# Design review: a nanobody against a bacterial DUF7831 domain-containing protein

Target sequence: MFLQQGLMVIKQKMIYRQDLQQNPDKIYLFGDNEERRGLGGQAIQMRGEPNAVGVRTKRRPRLKESDFWTDETFDSNCRLIEEDLAPVRQHLAAGGTVIMPEDGIGTGLAQLAERAPKTYVYLQEAFASLI

Starting nanobody, numbered sequentially: EVQLVESGGGLVQPGGSLRLSCAASRFTFDDDSMYWVRQAPGKGLEWVSEIDLEGDSTKYPDSVKGRFTISRDNAKNTLYLQMNSLRPEDTAVYYCAADYDDEKLLLRLLREDYRGQGTLVTVSS

Computed backbone of the complex, before any changes:
């Protein structure tokens, strides 16, 4: 039987860059792309901060069809997700706190549930495994 | 060096409308999305809208969806934000941005001496 751990993974409705700067001991997650560029969506608050971790869910920051992941590259998508989650798992194992956007990752600009539903399920299972 | 100049802000009553403009000088945009962001008094920057290069795909946070419409006229290098059904919580300085280079974009958004003036929208009775 698992006892409820403390709130090591916390969903936060409104995340501002000041939150990251005032809580340097916490990791903040945001949806990212393979170029690690752009400030759309969640990235405007988090990109560039040392305690931000981008979890890739798209190829490029823009909105052309070729910029989105699909399940045609499911294996690669999953490997990139796991690469990005490795430091998150290390941080949690050390007793650290991780903050996630309440709206989720891959649910906004990446349209992951719509465009890559198998990858989306994998991502949701990966996040569930962080607890 | 790209310069983006915002205009069209003002004082408006709740329920009113405003149309913001953002004029770019010197460059045509190259495969980049354009953004509107805002900063309410005493708060951090908030993403408000994004539009792709062709103007075919637009995105909004739930706080403005259905009330705000982003558009662009690439022939004029101009970005627009039509704001309807304005609320007091929309009070902010509004800025436009383009994704030319993440370092330059972060500098423009994070440092006051690079960010420019923006355009002030005040929604009050």
């Amino acid at each position: 039987m698992f006892l409820q751990q403390g709130l090591m993974v916390i969903k936060q409705k409104m995340i501002y860059r000041q939150d990251l700067q005032q809580n340097p001991d916490k990791i903040y997650l945001f949806g990212d792309n393979e170029e690690r560029r752009g400030l759309g969506g969640q990235a405007i608050q988090m990109r560039g901060e040392p305690n931000a971790v981008g979890v890739r869910t798209k190829r490029r920051p823009r909105l052309k069809e070729s910029d989105f992941w699909t399940d045609e590259t499911f294996d690669s998508n999953c490997r990139l997700i796991e690469e990005d989650l490795a430091p998150v798992r290390q941080h949690l194992a050390a007793g650290g706190t991780v903050i996630m956007p309440e709206d989720g990752i891959g649910t906004g600009l990446a349209q992951l549930a719509e465009r890559a539903p198998k990858t989306y399920v994998y991502l949701q299972e990966a996040f569930a495994s962080l607890i | 060096e790209v310069q983006l100049v915002e205009s069209g802000g003002g004082l408006v009553q709740p329920g009113g409308s405003l149309r913001l403009s953002c004029a770019a000088s010197r460059f045509t945009f190259d495969d980049d999305s354009m953004y509107w962001v805002r900063q309410a008094p005493g708060k951090g920057l908030e993403w408000v809208s994004e539009i792709d290069l062709e103007g075919d795909s637009t995105k909004y946070p739930d706080s403005v969806k259905g009330r705000f419409t982003i558009s662009r006229d690439n022939a004029k290098n101009t970005l627009y934000l039509q704001m309807n059904s304005l609320r007091p919580e929309d009070t902010a300085v509004y800025y436009c941005a383009a994704d030319y280079d993440d370092e330059k974009l972060l500098l423009r958004l994070l440092r006051e001496d690079y960010r420019g003036q923006g355009t002030l929208v005040t929604v009050s009775s």

All structures and binding outcomes here are computational predictions, not experimental measurements.

## 1. Y35F and E54L

Binder Tyr35 in CDR1 rests against target Leu39 and Gly40, while Glu54 in CDR2 grazes target Lys64. Swapping in Y35F and E54L is predicted to leave the nanobody a weaker binder. The mutant has no reliable pose, so it is unclear whether the lost hydroxyl or the lost charge matters.

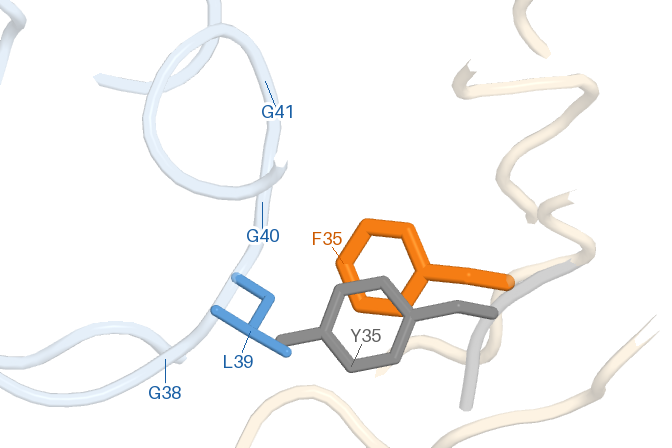
Y35F near target Leu39 and Gly40, with the old side chain gray, the new one orange and target residues blue. Dashes in these pictures mark polar contacts in a single prediction; a bond that most other predictions lack is treated as absent in the text.

## 2. S33W and Y100G

Binder Ser33 in CDR1 and Tyr100 in CDR3 lightly touch target Arg62 and Arg37, respectively. Computed affinity following S33W and Y100G turns out lower. No dependable complex emerges; tryptophan may crowd the interface, or glycine may loosen CDR3.

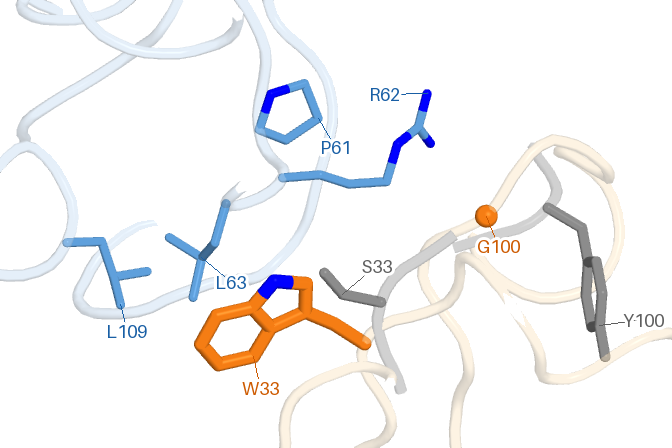
S33W and Y100G, with target Pro61, Arg62, Leu63 and Leu109.

## 3. D32K and E50K

Binder Asp32 has no consistent partner, and Glu50 in CDR2 brushes target Gly40, Pro61 and Leu109. The D32K/E50K mutant is predicted to bind less tightly than the parent sequence. Its placement is uncertain, but reversing two negative charges may be unfavorable near target Arg62.

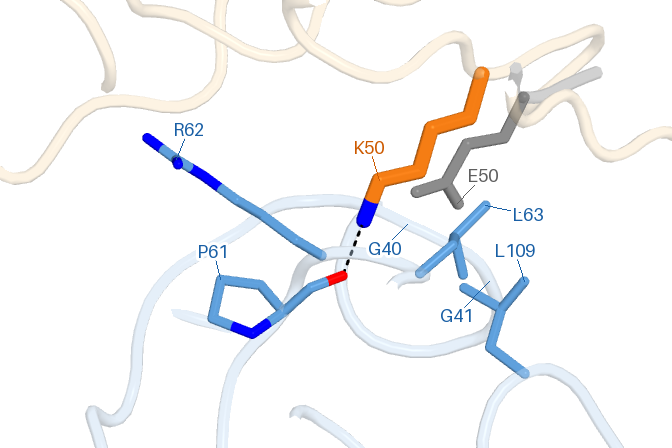
E50K beside target Gly40, Pro61, Arg62 and Leu109.

## 4. E54Q and S57W

In CDR2, Glu54 skims target Lys64 and Ser57 sits against target Leu63. Modelled binding strength for the E54Q/S57W mutant seems lower than for the parent sequence. Without a trustworthy pose, excess bulk at binder position 57 is only a possible explanation.

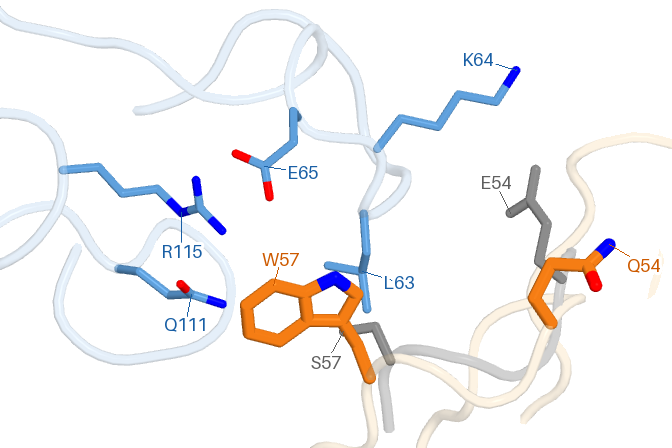
S57W and E54Q near target Leu63, Lys64 and Gln111.

## 5. Y35F and L110W

Binder Tyr35 meets target Leu39 and Gly40, and Leu110 in CDR3 lies against target Arg17. Introducing Y35F and L110W is expected to weaken binding. The mutant cannot be placed reliably. Both mutants containing Y35F fare poorly, hinting that the hydroxyl matters, although neither isolates it.

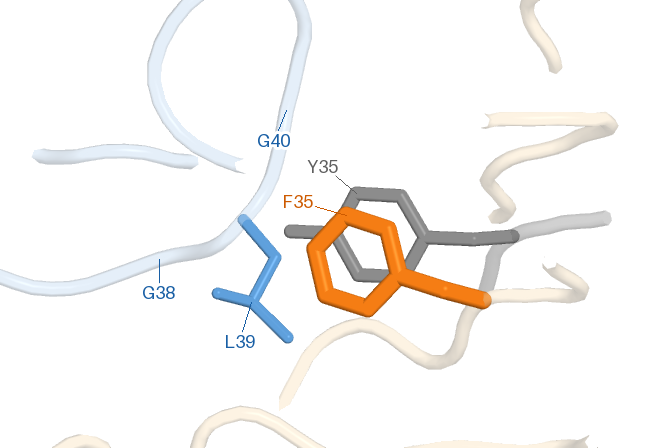
Y35F alongside target Gly38, Leu39 and Gly40.

## 6. S57T and D99G

Binder Ser57 contacts target Leu63, while Asp99 in CDR3 only grazes target Arg37, Gly38 and Pro61. Predicted affinity following S57T and D99G turns out higher, and both changes enter the parent sequence.

Thr57 keeps the Leu63 contact, and Gly99 has no steady partner. In the framework, Lys43 and Glu46 now reach target Tyr16 and Met14, and the backbone hydrogen bond to target Gln45 passes from binder Leu45 to Trp47. The added methyl group or a more flexible CDR3 may let the nanobody settle differently.

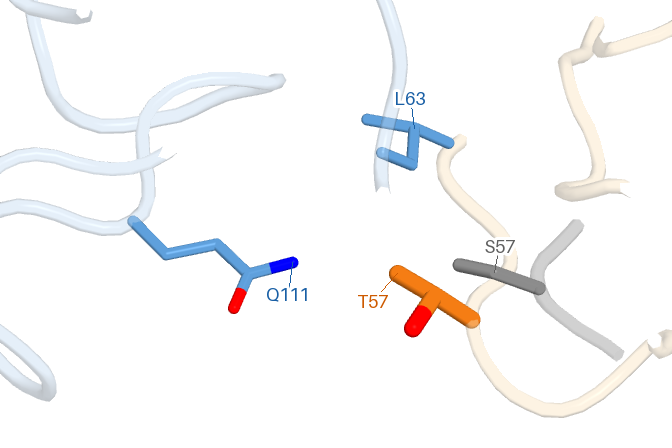
S57T with target Leu63 and Gln111.

## 7. K59G and L105M

Lys59 in CDR2 lies along target Gly108 and Leu109, hydrogen bonding to the Gly108 backbone; Leu105 in CDR3 contacts target Leu39. The K59G/L105M mutant is predicted to bind more tightly than the parent sequence and replaces it.

Gly59 only brushes target Leu109, while Met105 keeps the Leu39 contact. Binder Trp47 gains target Gly40, and binder Asp102 reaches Leu39 and forms a salt bridge with target Arg37. Removing the long lysine or adding a pliable methionine may help these other residues fit.

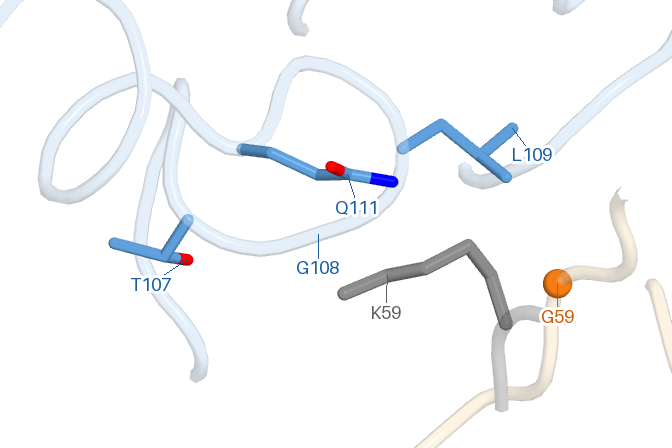
K59G near target Thr107, Gly108 and Leu109.

## 8. S33A and D52L

Binder Ser33 and, in CDR2, Asp52 make glancing contact with target Arg62 and Leu63, respectively. Computed binding strength for the S33A/D52L mutant seems far lower than for the parent sequence.

Ala33 has no stable contact. Leu52 presses against Leu63, but binder Thr57 loses that residue, and Asp102 loses its Arg37 salt bridge and Leu39 contact. Removing both polar groups may unsettle the interface, or leucine may displace its neighbor.

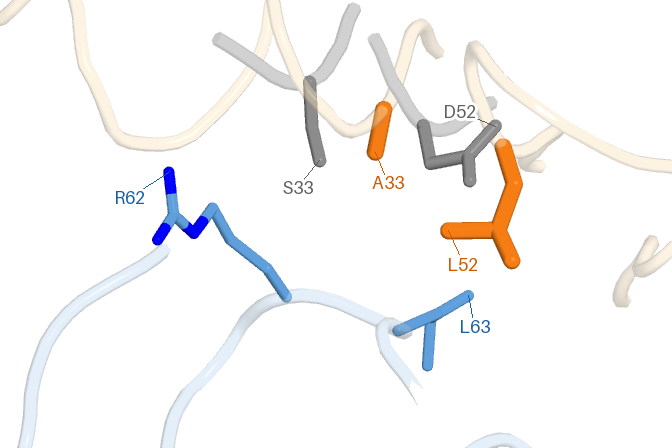
D52L and S33A beside target Arg62 and Leu63.

## 9. S33Q and E50I

Binder Ser33 grazes target Arg62, and Glu50 now rests on target Leu63. Swapping in S33Q and E50I is predicted to leave an about equally good binder, so the parent sequence stays. Gln33 lies against Arg62, and Ile50 contacts target Leu63 and Leu109. Both positions appear to tolerate these side chains, but the added contact brings no evident benefit.

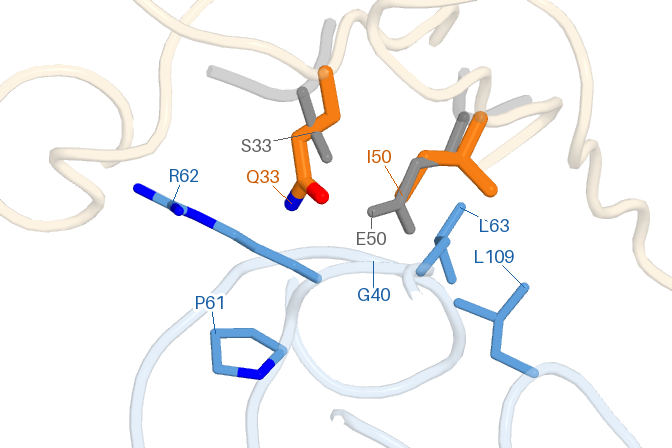
E50I and S33Q with target Arg62, Leu63 and Leu109.

## 10. D52N and T57V

Binder Asp52 just reaches target Leu63, while Thr57 sits against it. Modelled affinity following D52N and T57V turns out higher, and both changes are kept.

Both new side chains contact Leu63, and Asn52 hydrogen bonds to its backbone. An amide can donate a hydrogen bond where a carboxylate cannot, and valine suits a nonpolar neighbor. Together these may outweigh the loss of binder Trp47's contact with target Gly40 and of the Asp102 salt bridge.

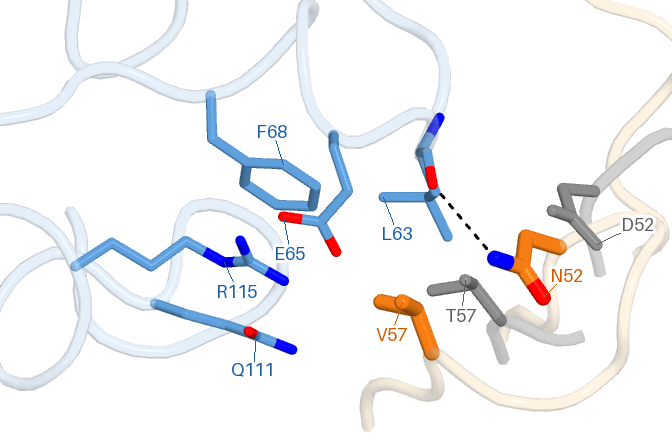
T57V and D52N near target Leu63, Phe68 and Gln111.

## 11. S33D and L106F

Binder Ser33 now skims target Leu63, and Leu106 in CDR3 leans on target Leu39. The S33D/L106F mutant is expected to bind more tightly and becomes the parent sequence.

Asp33 lies against target Arg62 and hydrogen bonds to the Leu63 backbone, whereas Phe106 only brushes target Leu39 and Arg47. A short acidic side chain beside arginine is the more apparent explanation, but the two contributions are not separated.

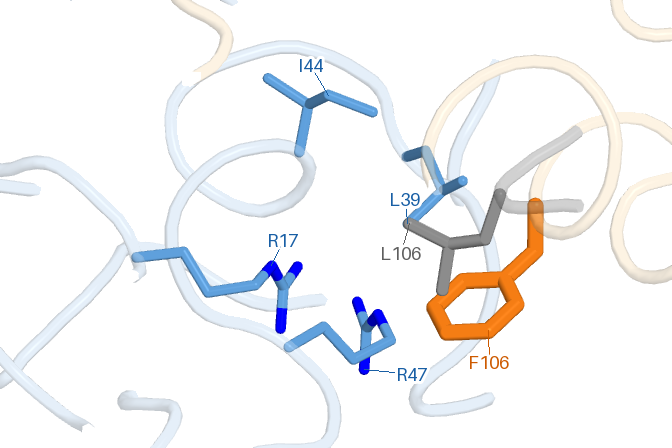
L106F among target Arg17, Leu39, Ile44 and Arg47.

## 12. D32K and I51L

Asp32 in CDR1 and Ile51 in CDR2 lightly touch target Arg62 and Leu63, respectively. Predicted binding strength for the D32K/I51L mutant seems lower than for the parent sequence.

Both contacts remain marginal, but binder Asp102 loses target Gly38 and Met105 loses target Leu39. Lysine may repel Arg62, consistent with mutant 3; the local contacts do not explain the CDR3 losses.

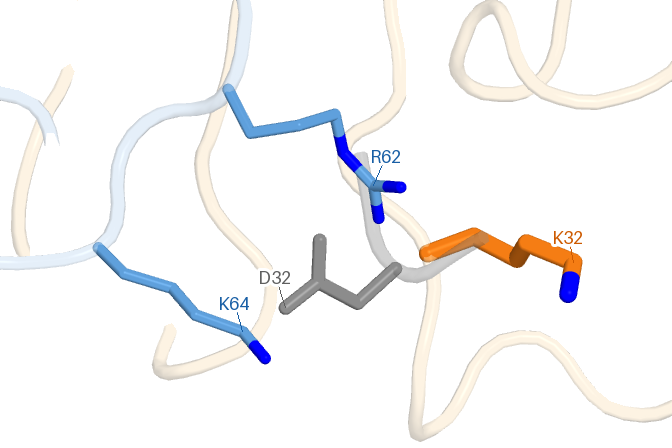
D32K near target Arg62 and Lys64.

## 13. D33S and N52D

Binder Asp33 and Asn52 both hydrogen bond to the target Leu63 backbone, and Asp33 also contacts target Arg62. Restoring the starting residues with D33S and N52D is predicted to leave a weaker binder. Ser33 grazes Leu63 and Asp52 rests on it, but both hydrogen bonds and the Arg62 contact vanish, suggesting that this polar grip matters.

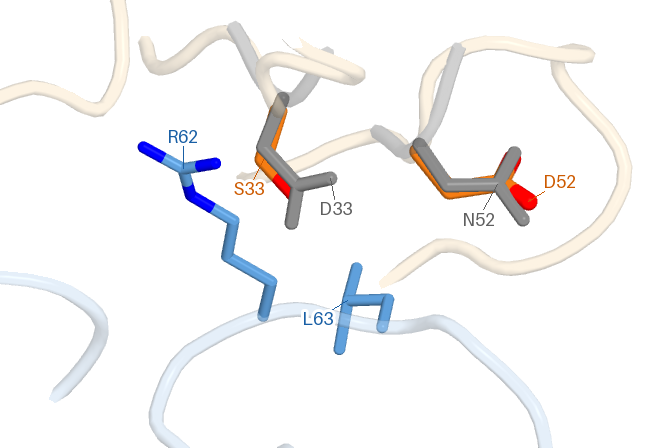
D33S and N52D with target Arg62 and Leu63.

## 14. V57T and G99D

Binder Val57 contacts target Leu63 and Phe68, and Gly99 now makes a backbone hydrogen bond to target Arg62. Computed affinity following V57T and G99D turns out lower.

Asp99 keeps that bond and adds a salt bridge to Arg62. However, Thr57 loses Phe68, binder Trp47 loses its bond to target Gln45, and Asp102 loses target Gly38. The new charge pair apparently cannot compensate for the poorer fit.

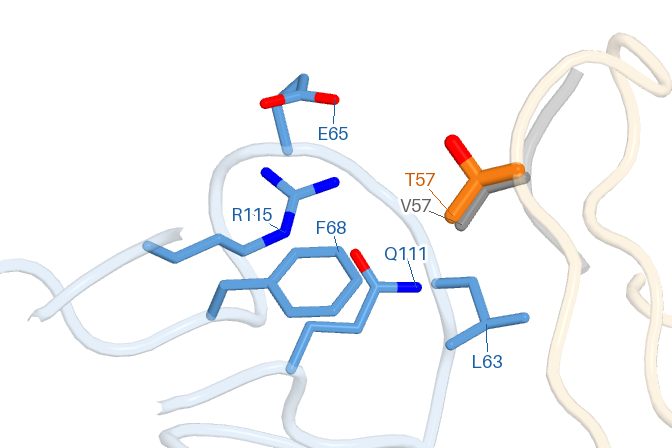
V57T beside target Leu63, Phe68 and Gln111.

## 15. V57S and F106L

Binder Val57 nestles against target Leu63 and Phe68, while Phe106 skims target Leu39 and Arg47. The V57S/F106L mutant is predicted to bind far less tightly than the parent sequence.

Ser57 trades its nonpolar contacts for a hydrogen bond to target Gln111. Leu106 settles on Leu39, but binder Met105 loses it, and Tyr35 and Asp102 lose target Gly40 and Gly38. As in mutant 14, polarity at position 57 may be costly, although F106L could also contribute.

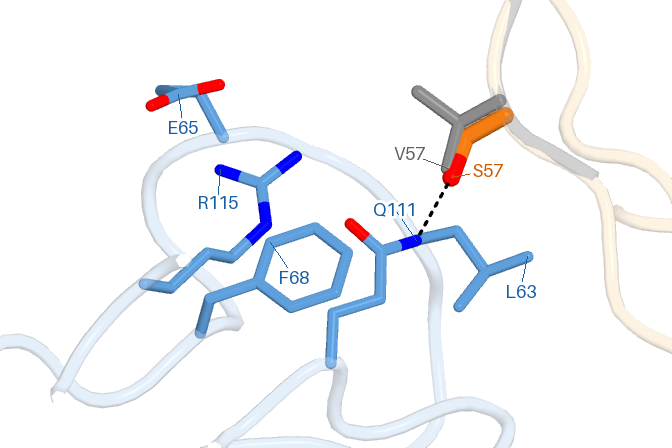
V57S with target Leu63, Phe68 and Gln111.

## 16. E50W and I51Q

Binder Glu50 lies against target Leu63 and Leu109, and Ile51 grazes Leu63. Modelled binding strength for the E50W/I51Q mutant seems far lower than for the parent sequence. No credible pose results. Tryptophan may be too large for a site that accepts isoleucine, or glutamine may disturb the hydrophobic support beneath CDR2.

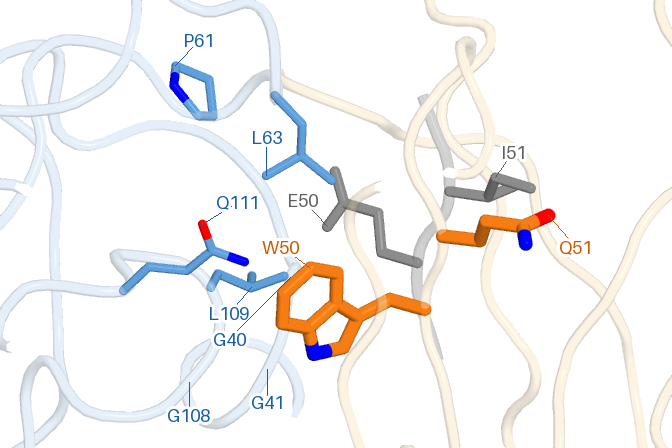
E50W and I51Q near target Gly40, Pro61, Leu63 and Leu109.

## What this target wants from a binder

The best design is mutant 11, carrying S33D, D52N, S57V, K59G, D99G, L105M and L106F. It is predicted to bind far better than the starting nanobody, with a confidently modelled interface.

Final sequence: EVQLVESGGGLVQPGGSLRLSCAASRFTFDDDDMYWVRQAPGKGLEWVSEINLEGDVTGYPDSVKGRFTISRDNAKNTLYLQMNSLRPEDTAVYYCAAGYDDEKMFLRLLREDYRGQGTLVTVSS

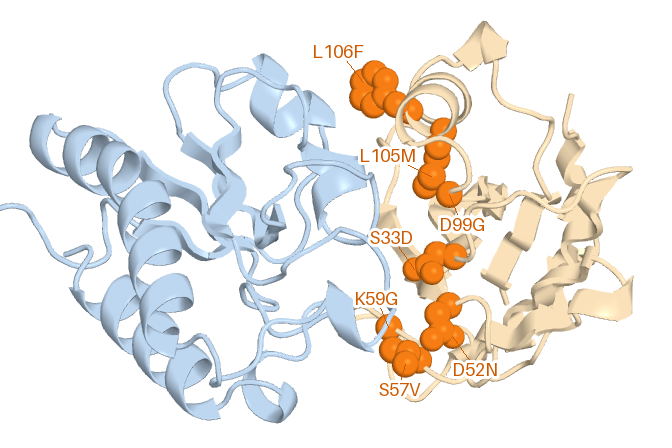
The final complex, with the target pale blue, the binder pale orange and changed side chains as orange spheres.

The predictions favor short polar side chains that engage the target Leu63 backbone, namely binder Asp33 and Asn52, beside a compact hydrophobic Val57 against target Leu63 and Phe68. Glycine is favored at binder positions 59 and 99, and position 50 accepts glutamate or isoleucine. These preferences all come from paired changes.

Along target Arg37 to Gly41, the models favor binder Tyr35 and Trp47 over the glycines, acidic Asp102 at Arg37 and nonpolar Met105 at Leu39, with Phe106 nearby. Binder Leu109 and Leu110 cover target Ile44 and Arg17, while framework Lys43 and Glu46 meet target Tyr16 and Met14.

The predictions argue against combinations that put tryptophan at binder positions 33, 50, 57 or 110, lysine at 32 or 50, leucine at 52 or phenylalanine at 35. They also disfavor gaining a local contact at the expense of those along target Arg37 to Gly40.